# Tuning a minibinder against RsmD

The surface this binder covers is mostly loop: a proline with acidic residues nearby, bordered by the end of a helix and the C-terminal tail. It belongs to RsmD, the 16S rRNA (guanine(966)-N(2))-methyltransferase from Hyphomicrobiales, and the 67-residue minibinder lays two helices across it. All structures and binding outcomes here are computed rather than measured.

Target sequence: MRIVGGRFRGRALVTPSTNAIRPTTDRTRESLFNILAHNFPDKVEGARVLDLFAGTGALGLEALSRGARYATFVEESAEGRGLLRQNIEAFSLQGHTKILRRDACQLGIVGTMEPFDLVFADPPYGRRTGEKAFLSALQGGWLNPDALLVLEEDAEAALELDERFVVLEERNYGGTIIRLIQLKAAE

Starting binder: MTRVERLQAKLKQLITEAGGYQREKQALRAAGEDVEEVERKYAEVREEYRRYFRLYQEALAEEAAAQ

Folding the sequences together gives this model.
Amino acid sequence: MRIVGGRFRGRALVTPSTNAIRPTTDRTRESLFNILAHNFPDKVEGARVLDLFAGTGALGLEALSRGARYATFVEESAEGRGLLRQNIEAFSLQGHTKILRRDACQLGIVGTMEPFDLVFADPPYGRRTGEKAFLSALQGGWLNPDALLVLEEDAEAALELDERFVVLEERNYGGTIIRLIQLKAAE
Amino acid sequence: MTRVERLQAKLKQLITEAGGYQREKQALRAAGEDVEEVERKYAEVREEYRRYFRLYQEALAEEAAAQ
Repeated sequence: MRIVGGRFRGRALVTPSTNAIRPTTDRTRESLFNILAHNFPDKVEGARVLDLFAGTGALGLEALSRGARYATFVEESAEGRGLLRQNIEAFSLQGHTKILRRDACQLGIVGTMEPFDLVFADPPYGRRTGEKAFLSALQGGWLNPDALLVLEEDAEAALELDERFVVLEERNYGGTIIRLIQLKAAE
Repeated sequence: MTRVERLQAKLKQLITEAGGYQREKQALRAAGEDVEEVERKYAEVREEYRRYFRLYQEALAEEAAAQ
């Protein structure tokens, strides 16, 4: 698993070494960021990023490599947070990142943190956990009004999104679907 | 309209304004023009949204407590 673009392109990520489908995962992440660059040209540069199911941090670290200003990683597991710290340290990104030990579906209020512009959710499949996490972020005040939310999910999973969100685009990548989502505006 | 409903309407208006400034910024940047003023207006909308969102959260809590 490697960073695909930006200033850290080609740098390896520390990951669990087992069943990784590395080329397909890197390919999906590349396709996502190509869509962001083409259809949302100012969304990554300078962004405050929220990675709600961070794992190794691949999505948030890719965004930082491509010009995002700051990334907050939500990771409930000790193993995931350990991998995150190793990757963050390897890139010298400690001053541009924060790791939160929280359940992404129960974030609480944002408090004194600034809200976020670009939000990723790549949850475990089949539980509508991504939708719950987005609702948690909305309810807690974590979202800027123009936030772009990216949901990566099993293509066969049913989508049940709170009415305050709207799907802008969907892309299917051989059993994985990526949805680009934002808050509904006034009509 | 209730206080919650008025705050929701204001929040939706600010979402619309933020989207408008983002589109304007993209157009100015594509034309090679300065984006400083639109970025300033956008920053003001984001700050106002954050302020109204806190008021909205407070209003929801007050309604729940009155239940």

Each step makes substitutions in the running best, initially the starting binder.

## Step 1: T16Y, A18M, Q26H

Q: What do T16Y, A18M and Q26H do in helix 1?

A: Predicted binding is much weaker, so the starting binder stays. Originally, T16 hydrogen-bonds to the backbone of target A186, while A18 and Q26 rest against target P145 and P41. The variant cannot be placed reliably, so crowding at 16 or 18 is only a possible cause.

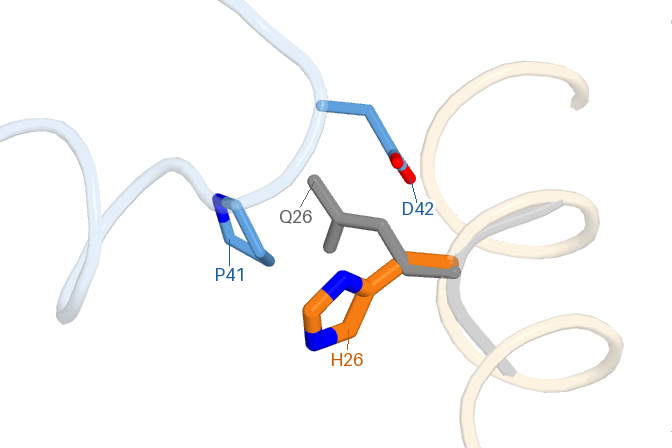
Q26H overlaid on the earlier pose near target P41 and D42, with the old side chain gray, the new one orange and target residues blue. Dashes in these pictures mark polar contacts in a single prediction; some don't hold up in repeat predictions, and the text doesn't count them.

## Step 2: I15M, R46M

Q: How does the binder fare with one methionine in each helix, I15M and R46M?

A: It is predicted to bind far more weakly, and both are dropped. I15 normally nestles against target P145, L183 and A185, and R46 forms a salt bridge with target D117. No dependable pose emerges, but uncharged methionine cannot preserve that bridge.

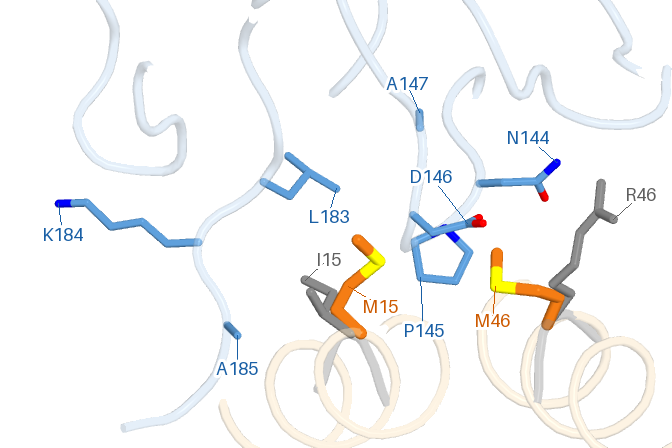
I15M and R46M overlaid on the earlier pose near target N144, P145 and L183.

## Step 3: R46H, Q57I

Q: What follows from R46H and Q57I in helix 2?

A: The pair is predicted to be strongly deleterious and is discarded. Histidine is probably too short and too weakly charged to replace arginine at target D117. Isoleucine cannot make Q57's hydrogen bond to the backbone of target Q139. With the pose uncertain, either could matter.

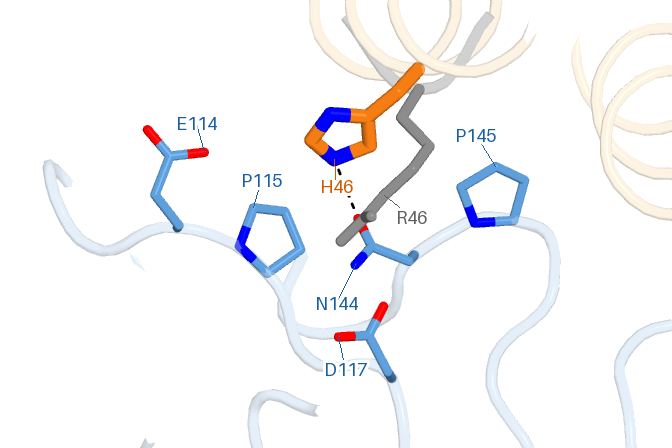
R46H beside target D117, N144 and P145.

## Step 4: K12L, I15F

Q: How do K12L and I15F, a turn apart in helix 1, affect the design?

A: Predicted binding is far weaker, and neither is kept. K12 originally contacts target A186, and I15 occupies the neighbouring nonpolar patch. A rigid ring may fit that patch poorly, though there is no trustworthy pose to show it.

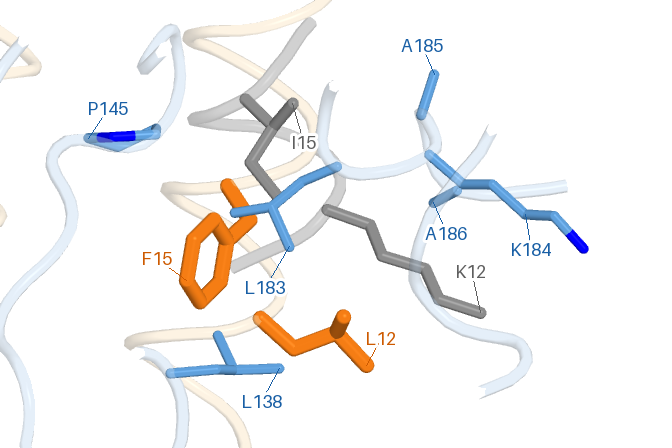
I15F and K12L near target P145, L183 and A186.

## Step 5: G19I, R51Y, Q57I

Q: What happens with G19I in helix 1, plus R51Y and Q57I in helix 2?

A: The variant is predicted to bind more tightly and becomes the running best. I19 lies against target D146, where glycine had no steady contact, and may also stabilize the helix. Position 51 makes no lasting contact before or after. I57 trades a hydrogen bond for a light brush with target I109 and Q139.

Elsewhere, target A185 passes from binder I15 to T16, R50 loses its hydrogen bond to target M113, and F53 leaves target L138. No substitution is isolated, but the tolerance of Q57I here points suspicion at R46H in step 3.

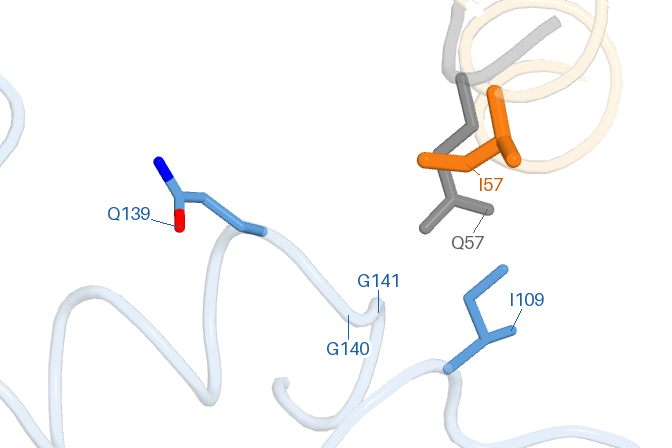
Q57I near target I109, Q139 and G140.

## Step 6: T16Y, R50Y

Q: What is the effect of two tyrosines, T16Y and R50Y?

A: They are predicted to be highly deleterious and are set aside. T16 fits against target A185 and A186, and R50 lies on target P115. The variant's placement is unresolved, as in step 1, which shares T16Y. The target's tail may have little room for a ring.

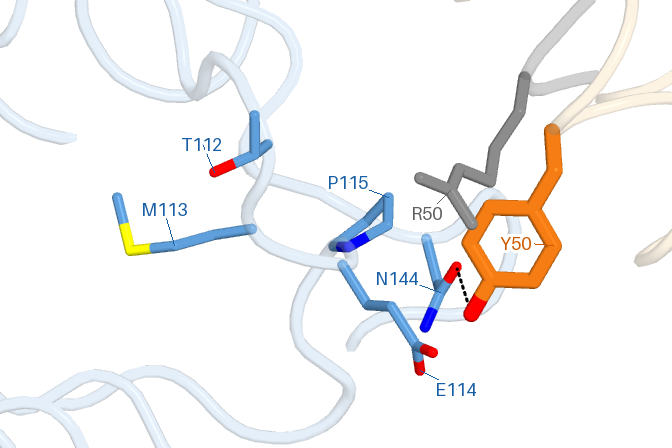
R50Y near target M113, E114 and P115.

## Step 7: I15F, R29D

Q: Where do I15F and R29D, both in helix 1, leave the design?

A: It is predicted to bind much more weakly, so the running best stands. R29 pairs with target D42, which aspartate would be expected to repel. I15F again puts a ring where isoleucine meets target P145 and L183. No reliable pose distinguishes these explanations.

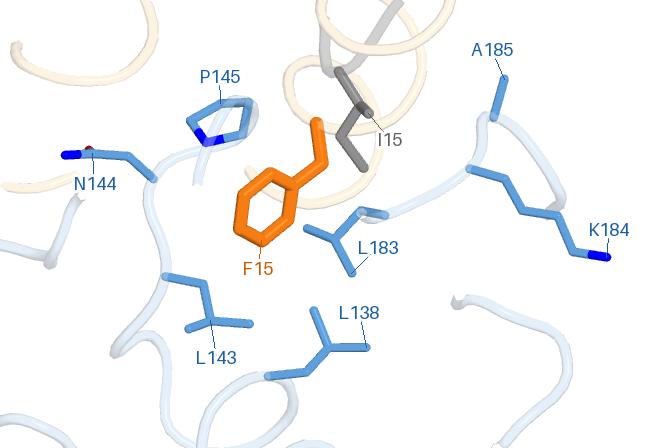
I15F among target L138, P145 and L183.

## Step 8: K12L, F53M

Q: What comes of K12L in helix 1 with F53M in helix 2?

A: Predicted binding is stronger, and both join the running best. L12 touches target A185 as well as A186, a plausible match of nonpolar side chains. M53 keeps phenylalanine's contact with target G141 but loses Q139. Meanwhile, R50 regains its hydrogen bond to the backbone of target M113, and I57 settles against target G140. Either substitution may be responsible, and I15F now looks the likelier problem in step 4.

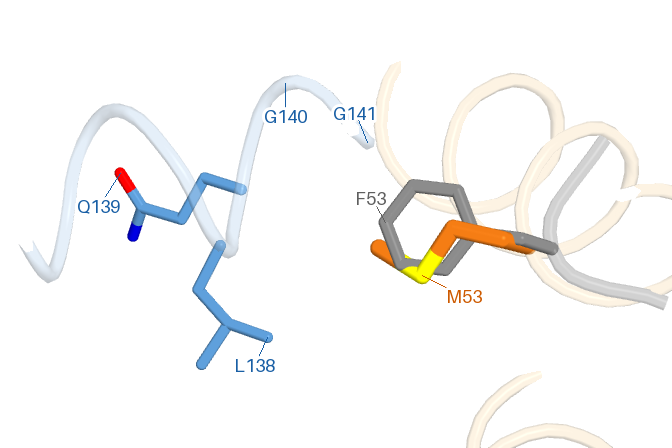
F53M beside target Q139 and G141.

## Step 9: K25R, Q26M

Q: How do the neighbours K25R and Q26M in helix 1 perform?

A: They are predicted to be neutral and are not retained. R25 forms a salt bridge with target D42, which lysine only grazes, and M26 keeps the contact with target P41. I19 reaches target Q182, but Q22 lets go of target D146, perhaps cancelling the gains.

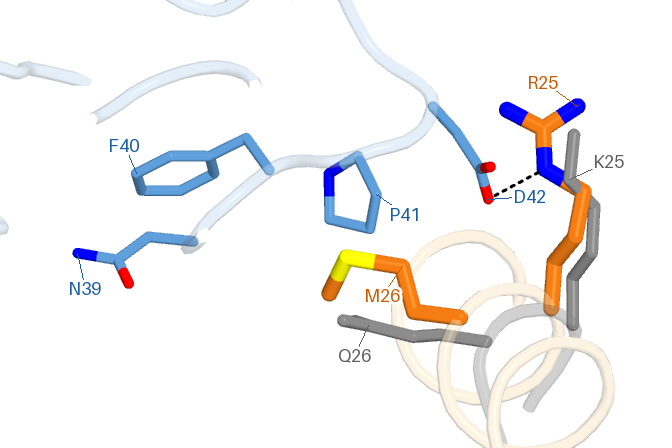
Q26M and K25R near target P41 and D42.

## Step 10: I19V, R46L, R50E

Q: What results from I19V, R46L and R50E together?

A: Predicted binding is much weaker, and all three are dropped. Valine shortens the side chain touching target D146, leucine cannot pair with target D117, and glutamate brings negative charge toward target E114. Poorer charge matching is a reasonable inference, although the pose is uncertain.

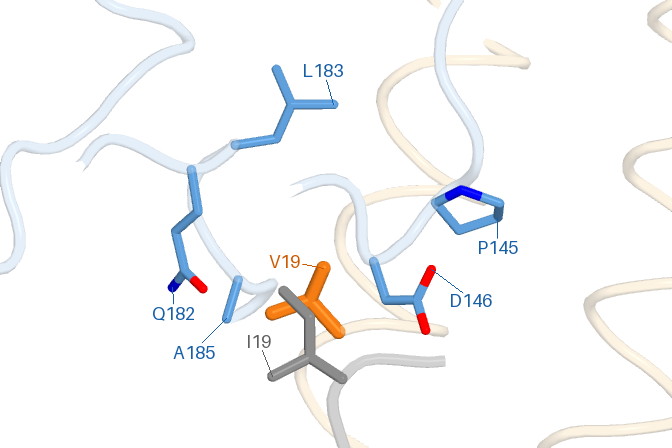
I19V near target D146 and Q182.

## Step 11: Y42R, Y49N

Q: What do Y42R and Y49N, replacing two tyrosines in helix 2, change?

A: Predicted binding is about the same, so the tyrosines stay. R42 turns a hydrogen bond with target D146 into a salt bridge, and N49 still contacts target P145. Binder A18 and R46 also engage D146, while Q22 leaves it and R46 loses its hydrogen bond to target N144. The polar network seems to rearrange without net gain.

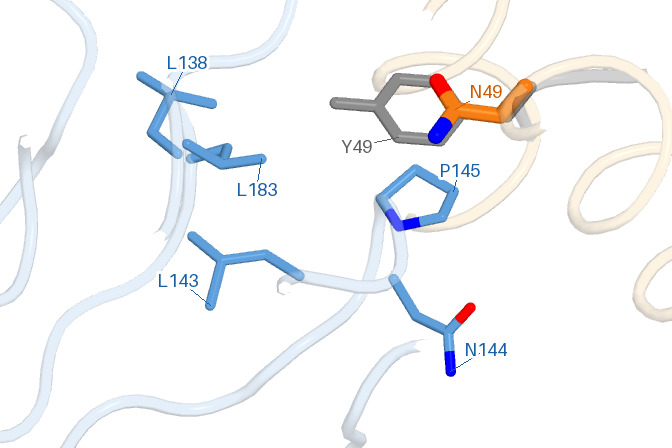
Y49N beside target N144 and P145.

## Step 12: I19Q, R50K, I57Q

Q: How does the design respond to I19Q, R50K and I57Q?

A: The set is predicted to be neutral and is not adopted. Q19 stays against target D146 and adds hydrogen bonds to Q182 and the P145 and L183 backbones. Q57 bonds to the backbones of target Q139 and G140. K50 exchanges the bond to target M113 for a salt bridge with E114. The cost of shedding water, and binder E47 sitting near like-charged E114, may offset these additions.

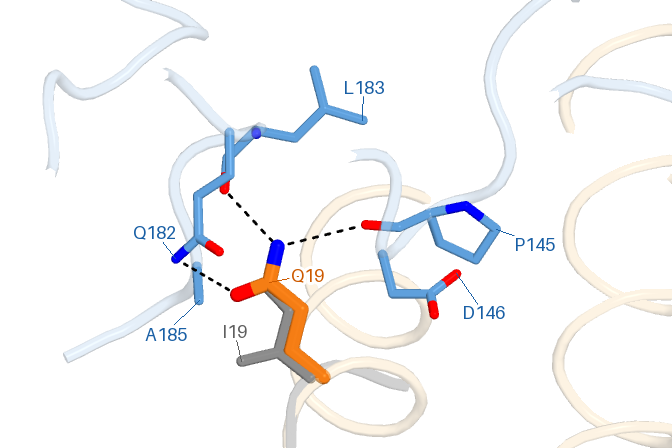
I19Q near target P145, Q182 and L183.

## Step 13: T16M, A18Y, K25Y

Q: What do T16M, A18Y and K25Y bring to helix 1?

A: The variant is predicted to bind far more weakly and is discarded. Methionine lacks the hydroxyl T16 offers target A186, and tyrosine is much bulkier than the alanine against target P145. K25 only skims target D42, so the two small positions seem likelier causes, though no clear pose confirms this.

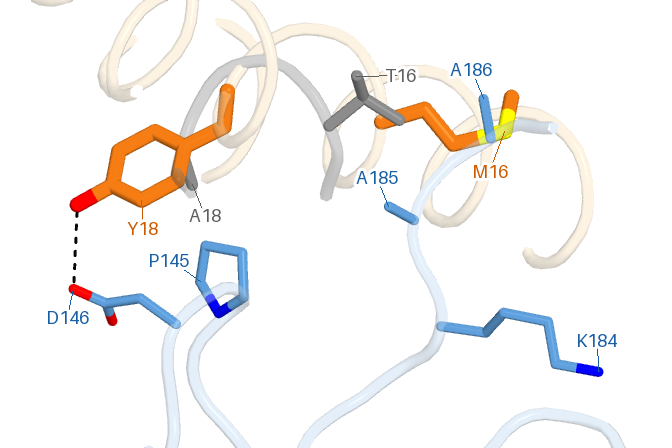
T16M and A18Y near target P145, A185 and A186.

## Step 14: L12V, I19K, Y49F

Q: How does a variant with L12V, I19K and Y49F compare?

A: Predicted binding is essentially unchanged, and the running best remains. V12 retains target A185 and A186. K19 shifts from target D146 to A185 and hydrogen-bonds with Q182 and the L183 backbone. F49 covers target N144 as well as P145, suggesting the tyrosine hydroxyl is dispensable. Binder Y56 also bonds to target R164. The contacts do not explain why these additions yield no gain.

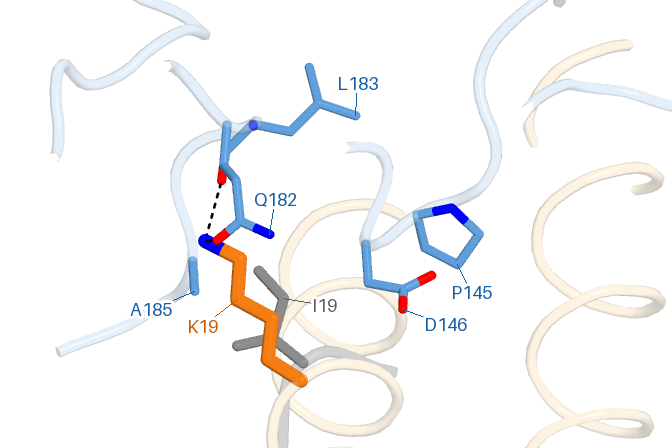
I19K near target D146, Q182 and L183.

## Step 15: R46V, Y49V

Q: What happens with two valines in helix 2, R46V and Y49V?

A: They are predicted to be severely deleterious, and neither is carried forward. Valine cannot reproduce R46's bonds to target D117 and N144, and offers target P145 less surface than Y49 does. The pose is undetermined, but position 49 tolerates other substitutions, which implicates the lost arginine.

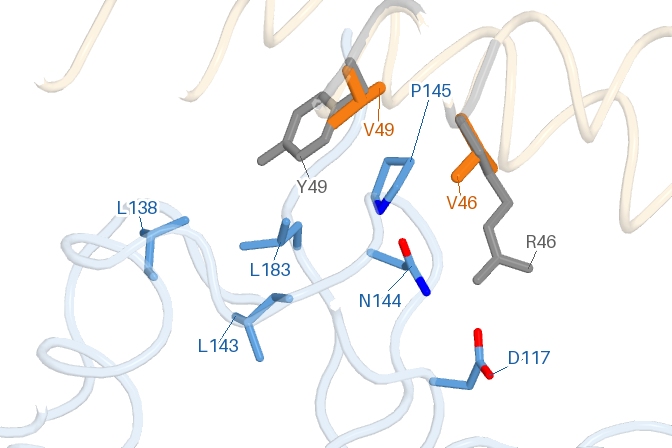
R46V and Y49V overlaid on the earlier pose near target D117, N144 and P145.

## Step 16: M53N, I57L

Q: What is the effect of M53N and I57L, a turn apart in helix 2?

A: Predicted binding is weaker, so both are declined. N53 scarcely reaches target G141, where methionine sits snugly, and L57 keeps target G140 but loses I109. R46 also loses its hydrogen bond to target N144. Looser nonpolar packing may explain the decline.

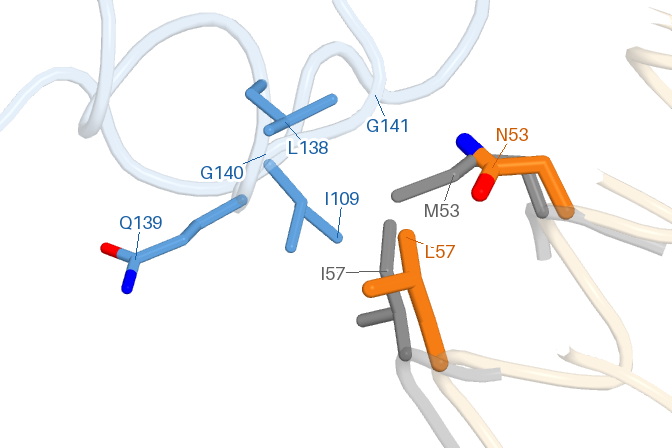
I57L and M53N near target I109, G140 and G141.

## The final design: K12L, G19I, R51Y, F53M, Q57I

The overall best comes from step 8 and is predicted to bind far more tightly than the starting binder, with a confidently modelled interface.

Final binder: MTRVERLQAKLLQLITEAIGYQREKQALRAAGEDVEEVERKYAEVREEYRYYMRLYIEALAEEAAAQ

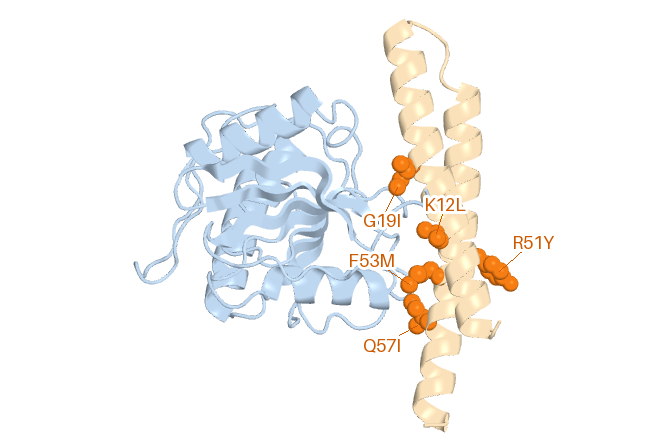
The final complex, with the target pale blue, the binder pale orange and side chains that differ from the start as orange spheres.

## What this target wants

The predictions favor a binder that surrounds target P145, with isoleucine at 15, small residues at 16 and 18, and arginine at 46 reaching target D117. Every variant altering these positions is predicted to bind much more weakly, although none changes just one residue.

Around that core, they favor aliphatic side chains at 12 against the target's tail, and methionine at 53 with isoleucine at 57 near target G140 and G141. Position 19 accepts isoleucine, glutamine or lysine, and 42 and 49 also allow variation, but extra polar contacts bring no clear predicted gain. The predictions argue against rings at 15, bulk at 16 and 18, losing R46, and acidic residues at 29 or 50, which face target D42 and E114.